# Reading a nanobody's interface with Immunity protein 8

The starting design is a nanobody (VHH) that rests against Immunity protein 8 from Burkholderiaceae, mainly through its CDR3 loop. All structures and outcomes here are computed predictions, untested by experiment.

Target sequence: MKIIEQYESFHDWYLLGIAADVDKQVVELHLMFDNKKDRVRLSFGGATRCWANDFLIQNIMYSIKVLTDFNSDEYRKGLALLDKSYSWGKGKPLKNIAFVQATLGAELLIEFDSLEVEPEPSV

Starting design: EVQLVESGGGLVQAGGSLRLFCAASGFTVEILGMAWLRQAPGKRREWVAYILRNGGTIYADSVRDRFTISRDNAKNTVSLQMNSLKPEDTAIYFCAAFFFIKDDNGKLIPLYVHWGQGTQVTVSS

In silico complex, binder last:
């Protein structure tokens, strides 16, 4: 029970894609469960910076963390990577950071205000 | 698109039983965590029971051994069997779908993504 609960943060879901909408300031992640049928869209509102690395044809998530403690070591590491890759945010108010950790393929950092989750129709 | 509809609420005497049902449409109940929460008058909403994607169950201490959450994948429903009801169980009961996410310390916290409208349970003395 306890061990399985630690892996329910979208563990082993496919990351199918990432989309940005500059007008709405939204970053969307398109996820698919391992039955290759059920789909979910994560929508990060108030999105300002997004770092994405190691996209493959197959991307499998290990977990998603939402970092809201601006003094935590994990937050500081995420912020430092965002600042190194794009320092536009220096001097601006701090925001939450989502860390999408990979089992295989893409890892993501998303600077954002709010998070919504919706089921998507399958293809 | 997604809907959760609760049913089965009502008036029951202390010591009695009720079974609540939550019918889901727009998604398959087995791909998400499902939860029952409740809100008593003048109190904040509190979780009651979780059923996880893998079928594991978690109960609040106040209802442990009296309530049982279950899932029927064929009917796409989740239910809550409530036994040995007490007046303090009086509340509006909500069905919700959720995912766990991790916080800064790696602790799992629920992210509730869909809610039902609620169903009233009243337990008289």
């Amino acid at each position: 029970m306890k061990i399985i609960e630690q892996y329910e943060s979208f563990h082993d879901w496919y990351l199918l894609g990432i989309a940005a909408d500059v007008d709405k300031q939204v970053v969307e992640l398109h996820l698919m469960f391992d039955n290759k049928k059920d789909r979910v869209r994560l929508s990060f509102g108030g999105a300002t910076r997004c770092w994405a690395n190691d996209f493959l044809i197959q991307n499998i998530m290990y977990s998603i963390k939402v970092l809201t403690d601006f003094n935590s070591d994990e937050y500081r590491k995420g912020l430092a990577l965002l600042d190194k890759s794009y320092s536009w945010g220096k001097g601006k108010p701090l925001k939450n950071i989502a860390f999408v950790q990979a089992t295989l393929g893409a890892e993501l950092l998303i600077e954002f205000d709010s998070l919504e989750v919706e089921p998507e129709p399958s293809v | 698109e997604v809907q959760l509809v609760e049913s089965g609420g009502g008036l029951v005497q202390a010591g009695g039983s009720l079974r609540l049902f939550c019918a889901a449409s727009g998604f398959t109940v087995e791909i998400l965590g499902m939860a029952w929460l409740r809100q008593a008058p003048g109190k904040r909403r509190e979780w009651v029971a979780y059923i996880l994607r893998n079928g594991g169950t978690i109960y609040a201490d106040s209802v442990r051994d009296r309530f049982t959450i279950s899932r029927d994948n064929a009917k796409n429903t989740v239910s809550l069997q409530m036994n040995s009801l007490k007046p303090e169980d009086t509340a509006i009961y909500f069905c919700a779908a959720f995912f766990f996410i991790k916080d800064d310390n790696g602790k799992l916290i629920p992210l509730y993504v869909h809610w039902g409208q609620g169903t009233q349970v009243t337990v008289s003395s």

Numbering is sequential along each chain, not by an antibody scheme. In CDR3, F99 sits among the target's hydrophobic F10, W13, V40 and V117, while K102 pairs backbones with target I64 and V66. Binder D104 hydrogen-bonds to the target's S72 and the backbone of T68 and D69. From CDR1, F27 meets target P119, and I31 meets target F33 and D38.

## 1. L52E, F99L and D104A

Binder L52, in CDR2, grazes target E8. F99 occupies the hydrophobic patch, and D104 bonds to target T68, D69 and S72. Would this mutant be expected to hurt the binder's grip?

Result: Yes, it would greatly weaken predicted binding. No reliable placement emerges. Lost aromatic packing and hydrogen bonds are plausible causes, but the changes cannot be separated.

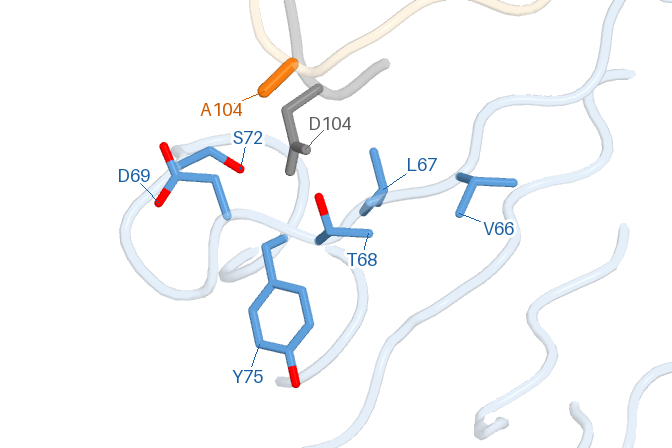
D104A laid onto the earlier pose near target T68, D69 and S72, with the old side chain gray, the new one orange and target residues blue. The close-ups each come from a single predicted structure, whose polar contacts are dashed; some don't hold up in repeat predictions, and the text doesn't count them.

## 2. G56M, I101H and H114L

Binder G56, in CDR2, has no consistent contact. In CDR3, I101 touches target I64 and V66, and H114 touches target P119. Classify the mutant's predicted effect as affinity-enhancing, affinity-reducing or neutral.

Result: Affinity-reducing, in the prediction. Its position on the target is uncertain. Polar histidine may suit the hydrophobic neighbors of position 101 poorly, though either other change could contribute.

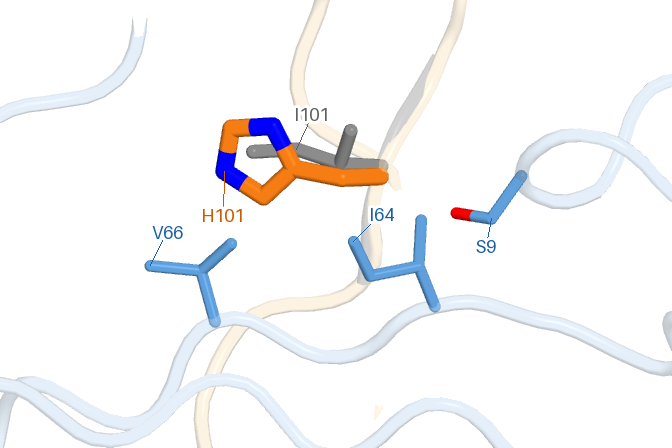
I101H beside target S9, I64 and V66.

## 3. L32F

Binder L32, in CDR1, makes no lasting contact. True or false: compared with the current lead, L32F changes predicted binding very little.

Result: False; predicted binding improves greatly, and this mutant becomes the current lead. F32 only brushes target V117 and P119. Binder R53 gains target W13, while H114 loses target P119. The larger ring may help seat the loops, but these contacts hardly explain so large a gain.

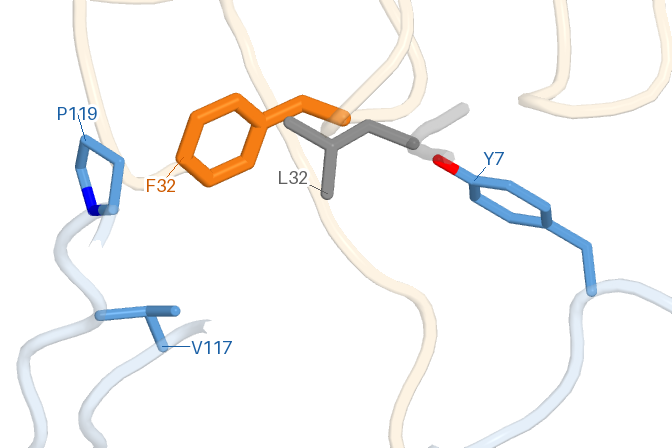
L32F with target Y7, V117 and P119.

## 4. F32L, L52V and I58V

Binder F32 skims target V117 and P119, while L52 and I58 in CDR2 graze target I4. Assess whether this mutant is likely to gain or lose affinity.

Result: It is predicted to lose affinity. L32 meets target F10, V52 meets target Y7, and V58 has no steady partner. Undoing L32F probably contributes, although the CDR2 changes may too.

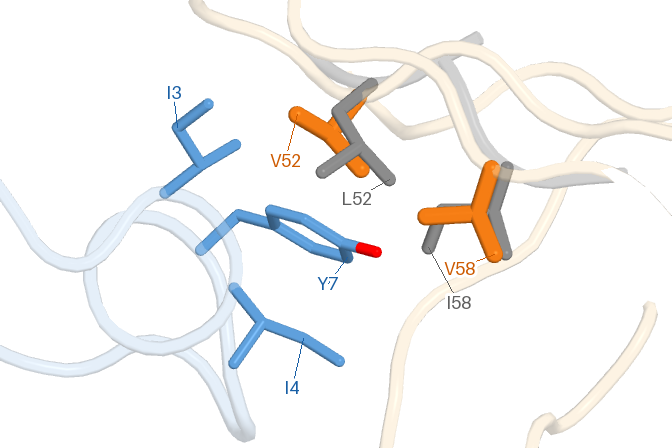
L52V and I58V near target I3, I4 and Y7.

## 5. G33K and F98L

Neither binder G33 in CDR1 nor F98 in CDR3 consistently touches the target. Say whether the pair of changes hurts or helps modelled binding.

Result: It hurts modelled binding badly, leaving no dependable pose. Contacts offer no explanation; the changes might disturb the nanobody's own loop packing.

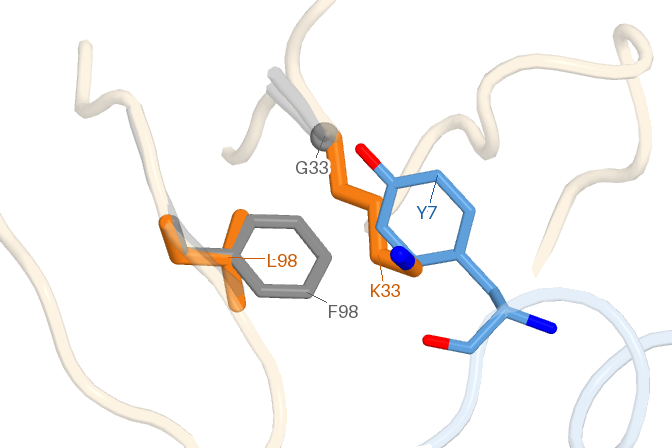
G33K and F98L laid onto the earlier pose near target Y7.

## 6. F99M and D104F

Binder F99 lies against target F10, W13, V40 and V117, and D104 bonds to target T68, D69 and S72. Is predicted binding impaired by these changes?

Result: Yes, it is predicted to be impaired. The pose shifts, and M99 touches target E8, F10 and W13 but neither valine. F104 meets target K65, L67 and E74 without the hydrogen bonds. Either loss could be responsible.

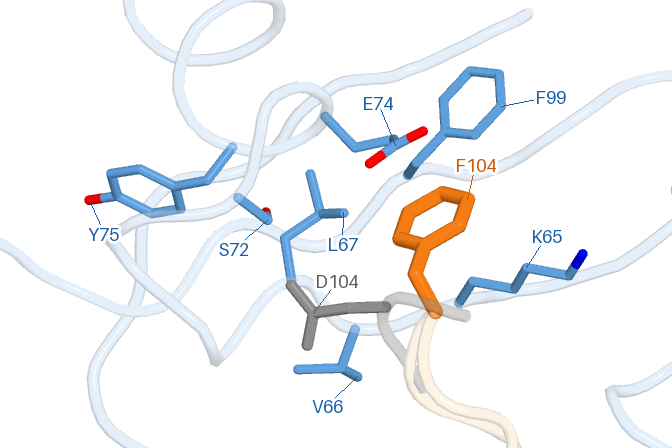
D104F among target K65, L67, S72 and E74.

## 7. K102H

Binder K102 touches target S9, S63 and K65 and pairs backbones with target I64 and V66. Would K102H be expected to hurt the binder's grip?

Result: No, predicted binding holds about steady, and the current lead keeps K102. H102 hydrogen-bonds to target S9 and retains the K65 contact and V66 backbone bond. Backbone pairing does not require lysine, which may explain the tolerance.

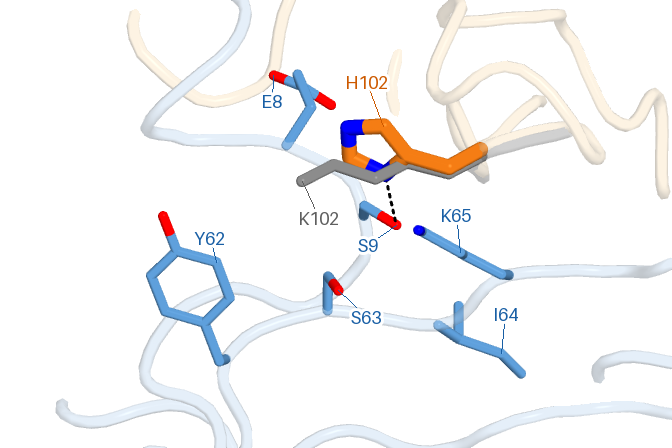
K102H alongside target S9, S63, I64 and K65.

## 8. G33L and V113A

Binder G33 has no regular partner, and V113 in CDR3 rests on target V117. Classify the modelled effect as affinity-enhancing, affinity-reducing or neutral.

Result: Affinity-enhancing, as modelled, so both changes join the current lead. L33 grazes target E8, and A113 still reaches target V117. Binder L111 now also touches V117, and D104 adds a hydrogen bond to target T68. Alanine may let CDR3 settle closer, but neither change is tested alone.

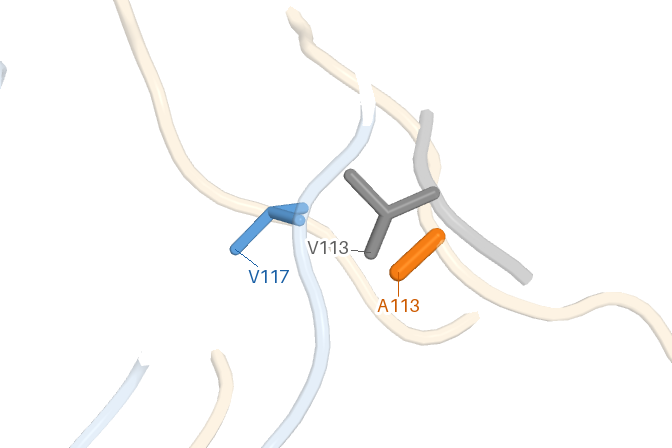
V113A against target V117.

## 9. I31P, I58Y and I101V

Binder I31 touches target D38, I58 touches target M1, and I101 touches target V66. True or false: replacing these isoleucines changes predicted binding very little.

Result: False; predicted binding improves, and all three changes are carried forward. In a shifted pose, P31 meets target W13, F33 and D38, Y58 meets target I3, and V101 keeps target V66. Binder T28 gains a hydrogen bond to target D38, while R53 loses its salt bridge there. Binder E30 reaches target F33 but approaches the like-charged D38. Broader CDR1 contact may outweigh these costs.

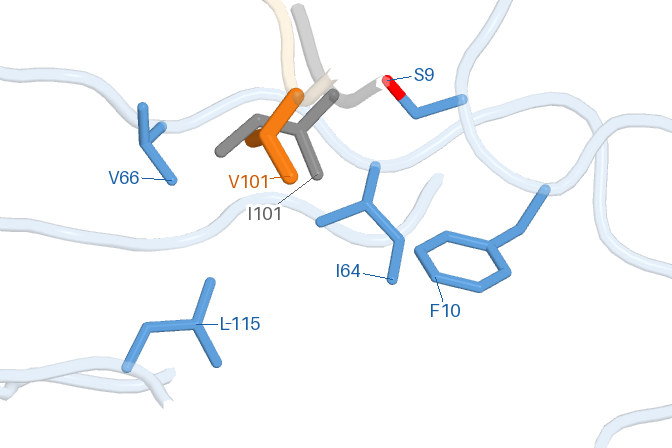
I101V near target F10, I64, V66 and L115.

## 10. Y58H

Binder Y58 leans on target I3. Assess whether Y58H is likely to gain or lose affinity.

Result: Likely neither; predicted affinity holds, and Y58 stays. H58 has no persistent contact, suggesting that touching target I3 is dispensable.

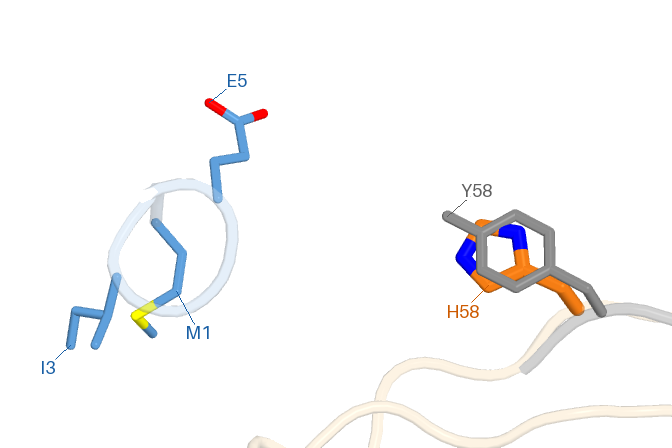
Y58H near target M1, I3 and E5.

## 11. Y58I

The same tyrosine, lying on target I3, reverts to isoleucine. Say whether this hurts or helps computed binding.

Result: It hurts computed binding. I58 touches target I4. Binder E30 loses target F33, D104 loses a backbone bond to target V66, and K102 gains one to target I64. Since histidine is tolerated without steady contact, a flat ring may support this pose better than a branched side chain.

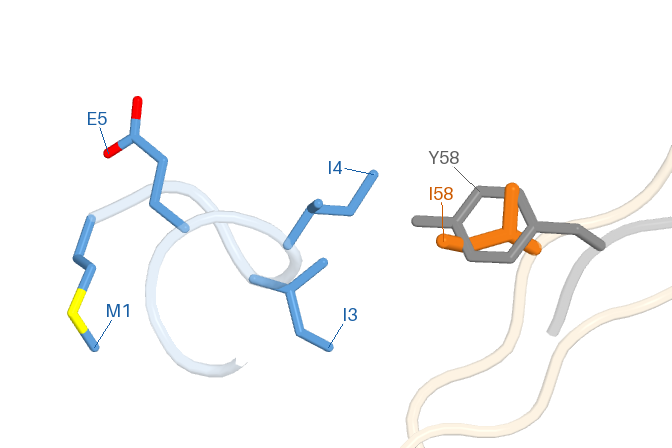
Y58I near target M1, I3, I4 and E5.

## 12. D104G, L108D and A113D

In CDR3, D104 bonds to target V66, T68, D69 and S72, L108 touches target Y7, and A113 touches target V117. Is predicted binding impaired by these changes?

Result: Yes, the predicted impairment is severe, and the binder cannot be placed reliably. Glycine has no side chain for hydrogen bonding, and the new aspartates put charge where nonpolar contacts were. Both effects probably matter.

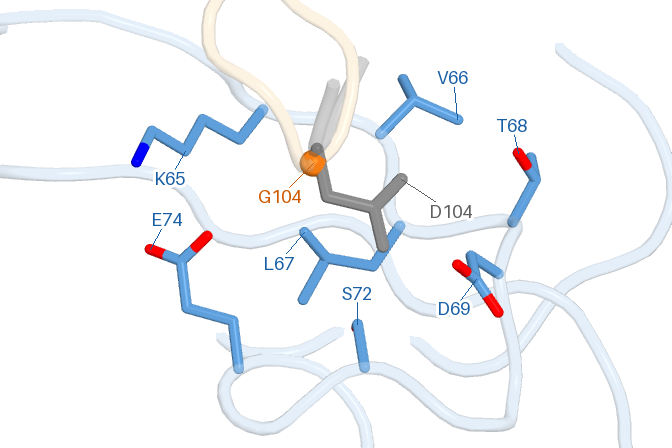
D104G with target V66, T68, D69 and S72.

## 13. V101Y and L111I

Binder V101 contacts target V66, and L111, also in CDR3, contacts target L115 and V117. Would this mutant be expected to loosen the binder's grip?

Result: Yes, it would weaken predicted binding. Both positions keep their partners, and I111 adds target E116. Binder K102 trades a salt bridge to target E8 and a backbone bond to S9 for other contacts, and D104 loses its bond to target V66. Tyrosine's bulk or isoleucine's branching may nudge CDR3 out of place.

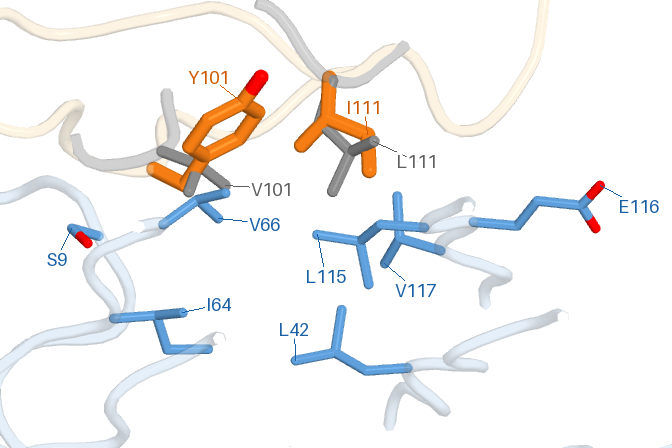
L111I and V101Y with target V66, L115, E116 and V117.

## 14. L33M, L52K and D104Y

Binder L33 brushes target Y7, L52 has no stable contact, and D104 bonds to target V66, T68, D69 and S72. Classify the predicted effect as affinity-enhancing, affinity-reducing or neutral.

Result: Strongly affinity-reducing, by prediction. M33 grazes target E8, and K52 finds no steady partner. Y104 lies against target S72 and E74 without aspartate's hydrogen bonds, which is the likeliest cause, though not isolated here.

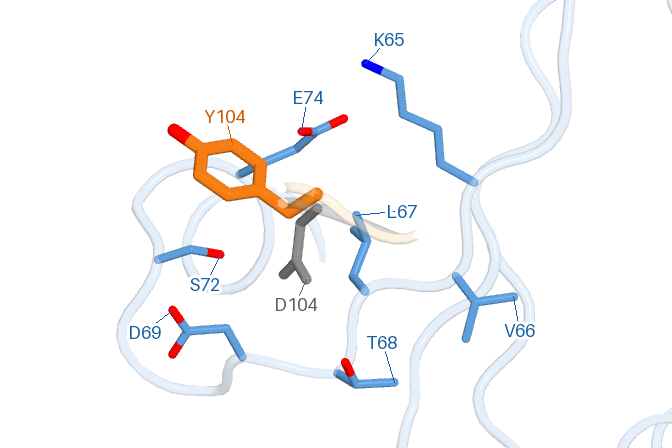
D104Y near target T68, D69, S72 and E74.

## 15. D104L

Besides making hydrogen bonds, binder D104 nestles against target L67, D69 and S72. True or false: leucine, of similar size, changes modelled binding very little.

Result: False; modelled binding deteriorates sharply. L104 touches only target E74, and the hydrogen bonds disappear. This single change suggests that the site needs aspartate's ability to accept hydrogen bonds from backbone amides and a serine hydroxyl.

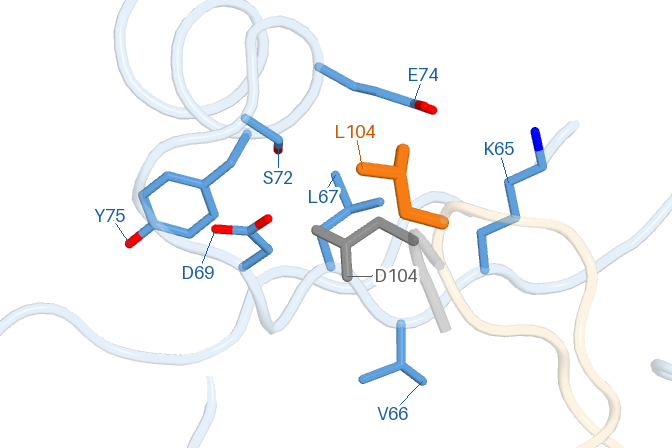
D104L near target L67, D69, S72 and E74.

## 16. Y58I, K102L and A113V

Binder Y58 touches target I3, and A113 touches target V117. K102 forms a salt bridge with target E8 and hydrogen-bonds to target Y7, S9 and V66. Assess whether the mutant is likely to gain or lose affinity.

Result: It is predicted to lose a great deal. I58 lacks steady contact, L102 keeps only its backbone bond to target V66, and V113 spreads across target V117, E118 and P119. Binder V2 and F27 lose P119. Y58I is unfavorable alone; lost polar contacts at 102 or crowding at 113 may add to that.

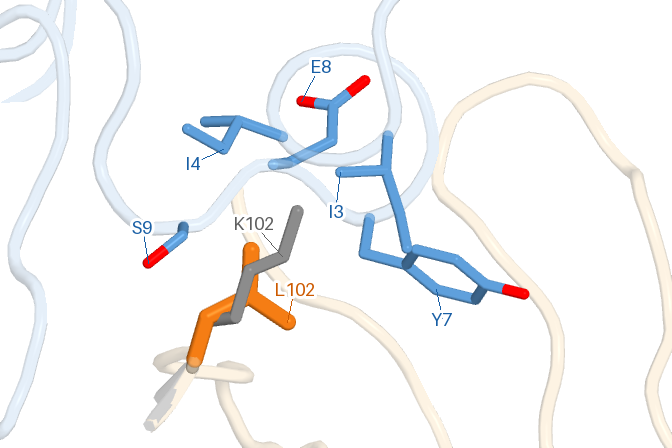
K102L near target Y7, E8 and S9.

## 17. D103L

Binder D103, in CDR3, makes only glancing contact with target K65, V66 and T68. Say whether D103L hurts or helps predicted binding.

Result: Neither; predicted binding is about the same, and D103 stays. L103 rests on target V66 while binder V101 loses that contact, and K102 loses its salt bridge to target E8. Gains and losses may cancel.

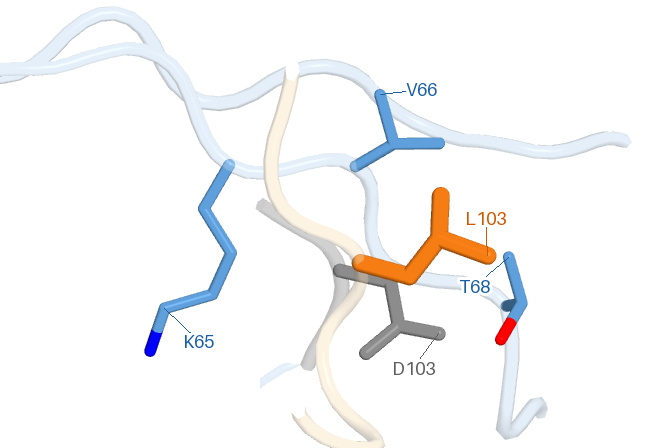
D103L beside target K65, V66 and T68.

## What the predictions favor

The best design is mutant 9, carrying I31P, L32F, G33L, I58Y, I101V and V113A. It is predicted to bind far better than the start, with a confidently modelled interface.

Final design: EVQLVESGGGLVQAGGSLRLFCAASGFTVEPFLMAWLRQAPGKRREWVAYILRNGGTYYADSVRDRFTISRDNAKNTVSLQMNSLKPEDTAIYFCAAFFFVKDDNGKLIPLYAHWGQGTQVTVSS

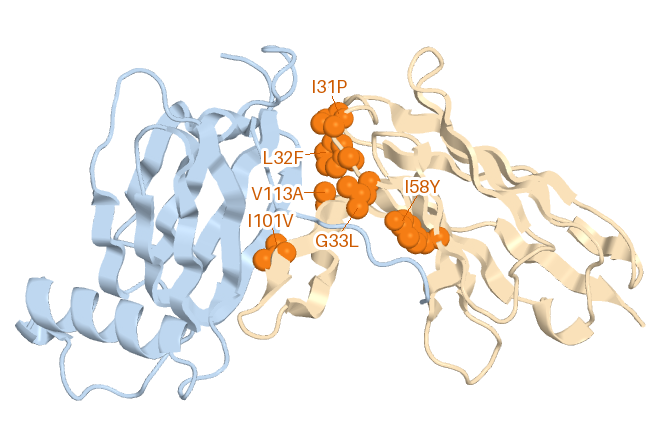
The final complex, with the target pale blue, the binder pale orange and side chains that differ from the start as orange spheres.

CDR3 carries most of the interface. The clearest preference is for aspartate at binder position 104, bonding to target T68, D69 and S72. The predictions also appear to favor aromatic F99 against target F10, W13, V40 and V117, although it is never changed alone. Binder position 102 pairs with the target's V66 backbone and accepts lysine or histidine. Modest nonpolar side chains at 101, 111 and 113 cover target V66, L115 and V117.

Outside CDR3, the predictions favor phenylalanine at binder position 32 and tyrosine or histidine at 58. P31, L33, V101 and A113 are supported only in combination.

The main thing to avoid is replacing D104, followed by restoring isoleucine at 58. Combined changes also caution against bulky rings at 101, leucine at 102, and new charges at 33, 52, 108 or 113.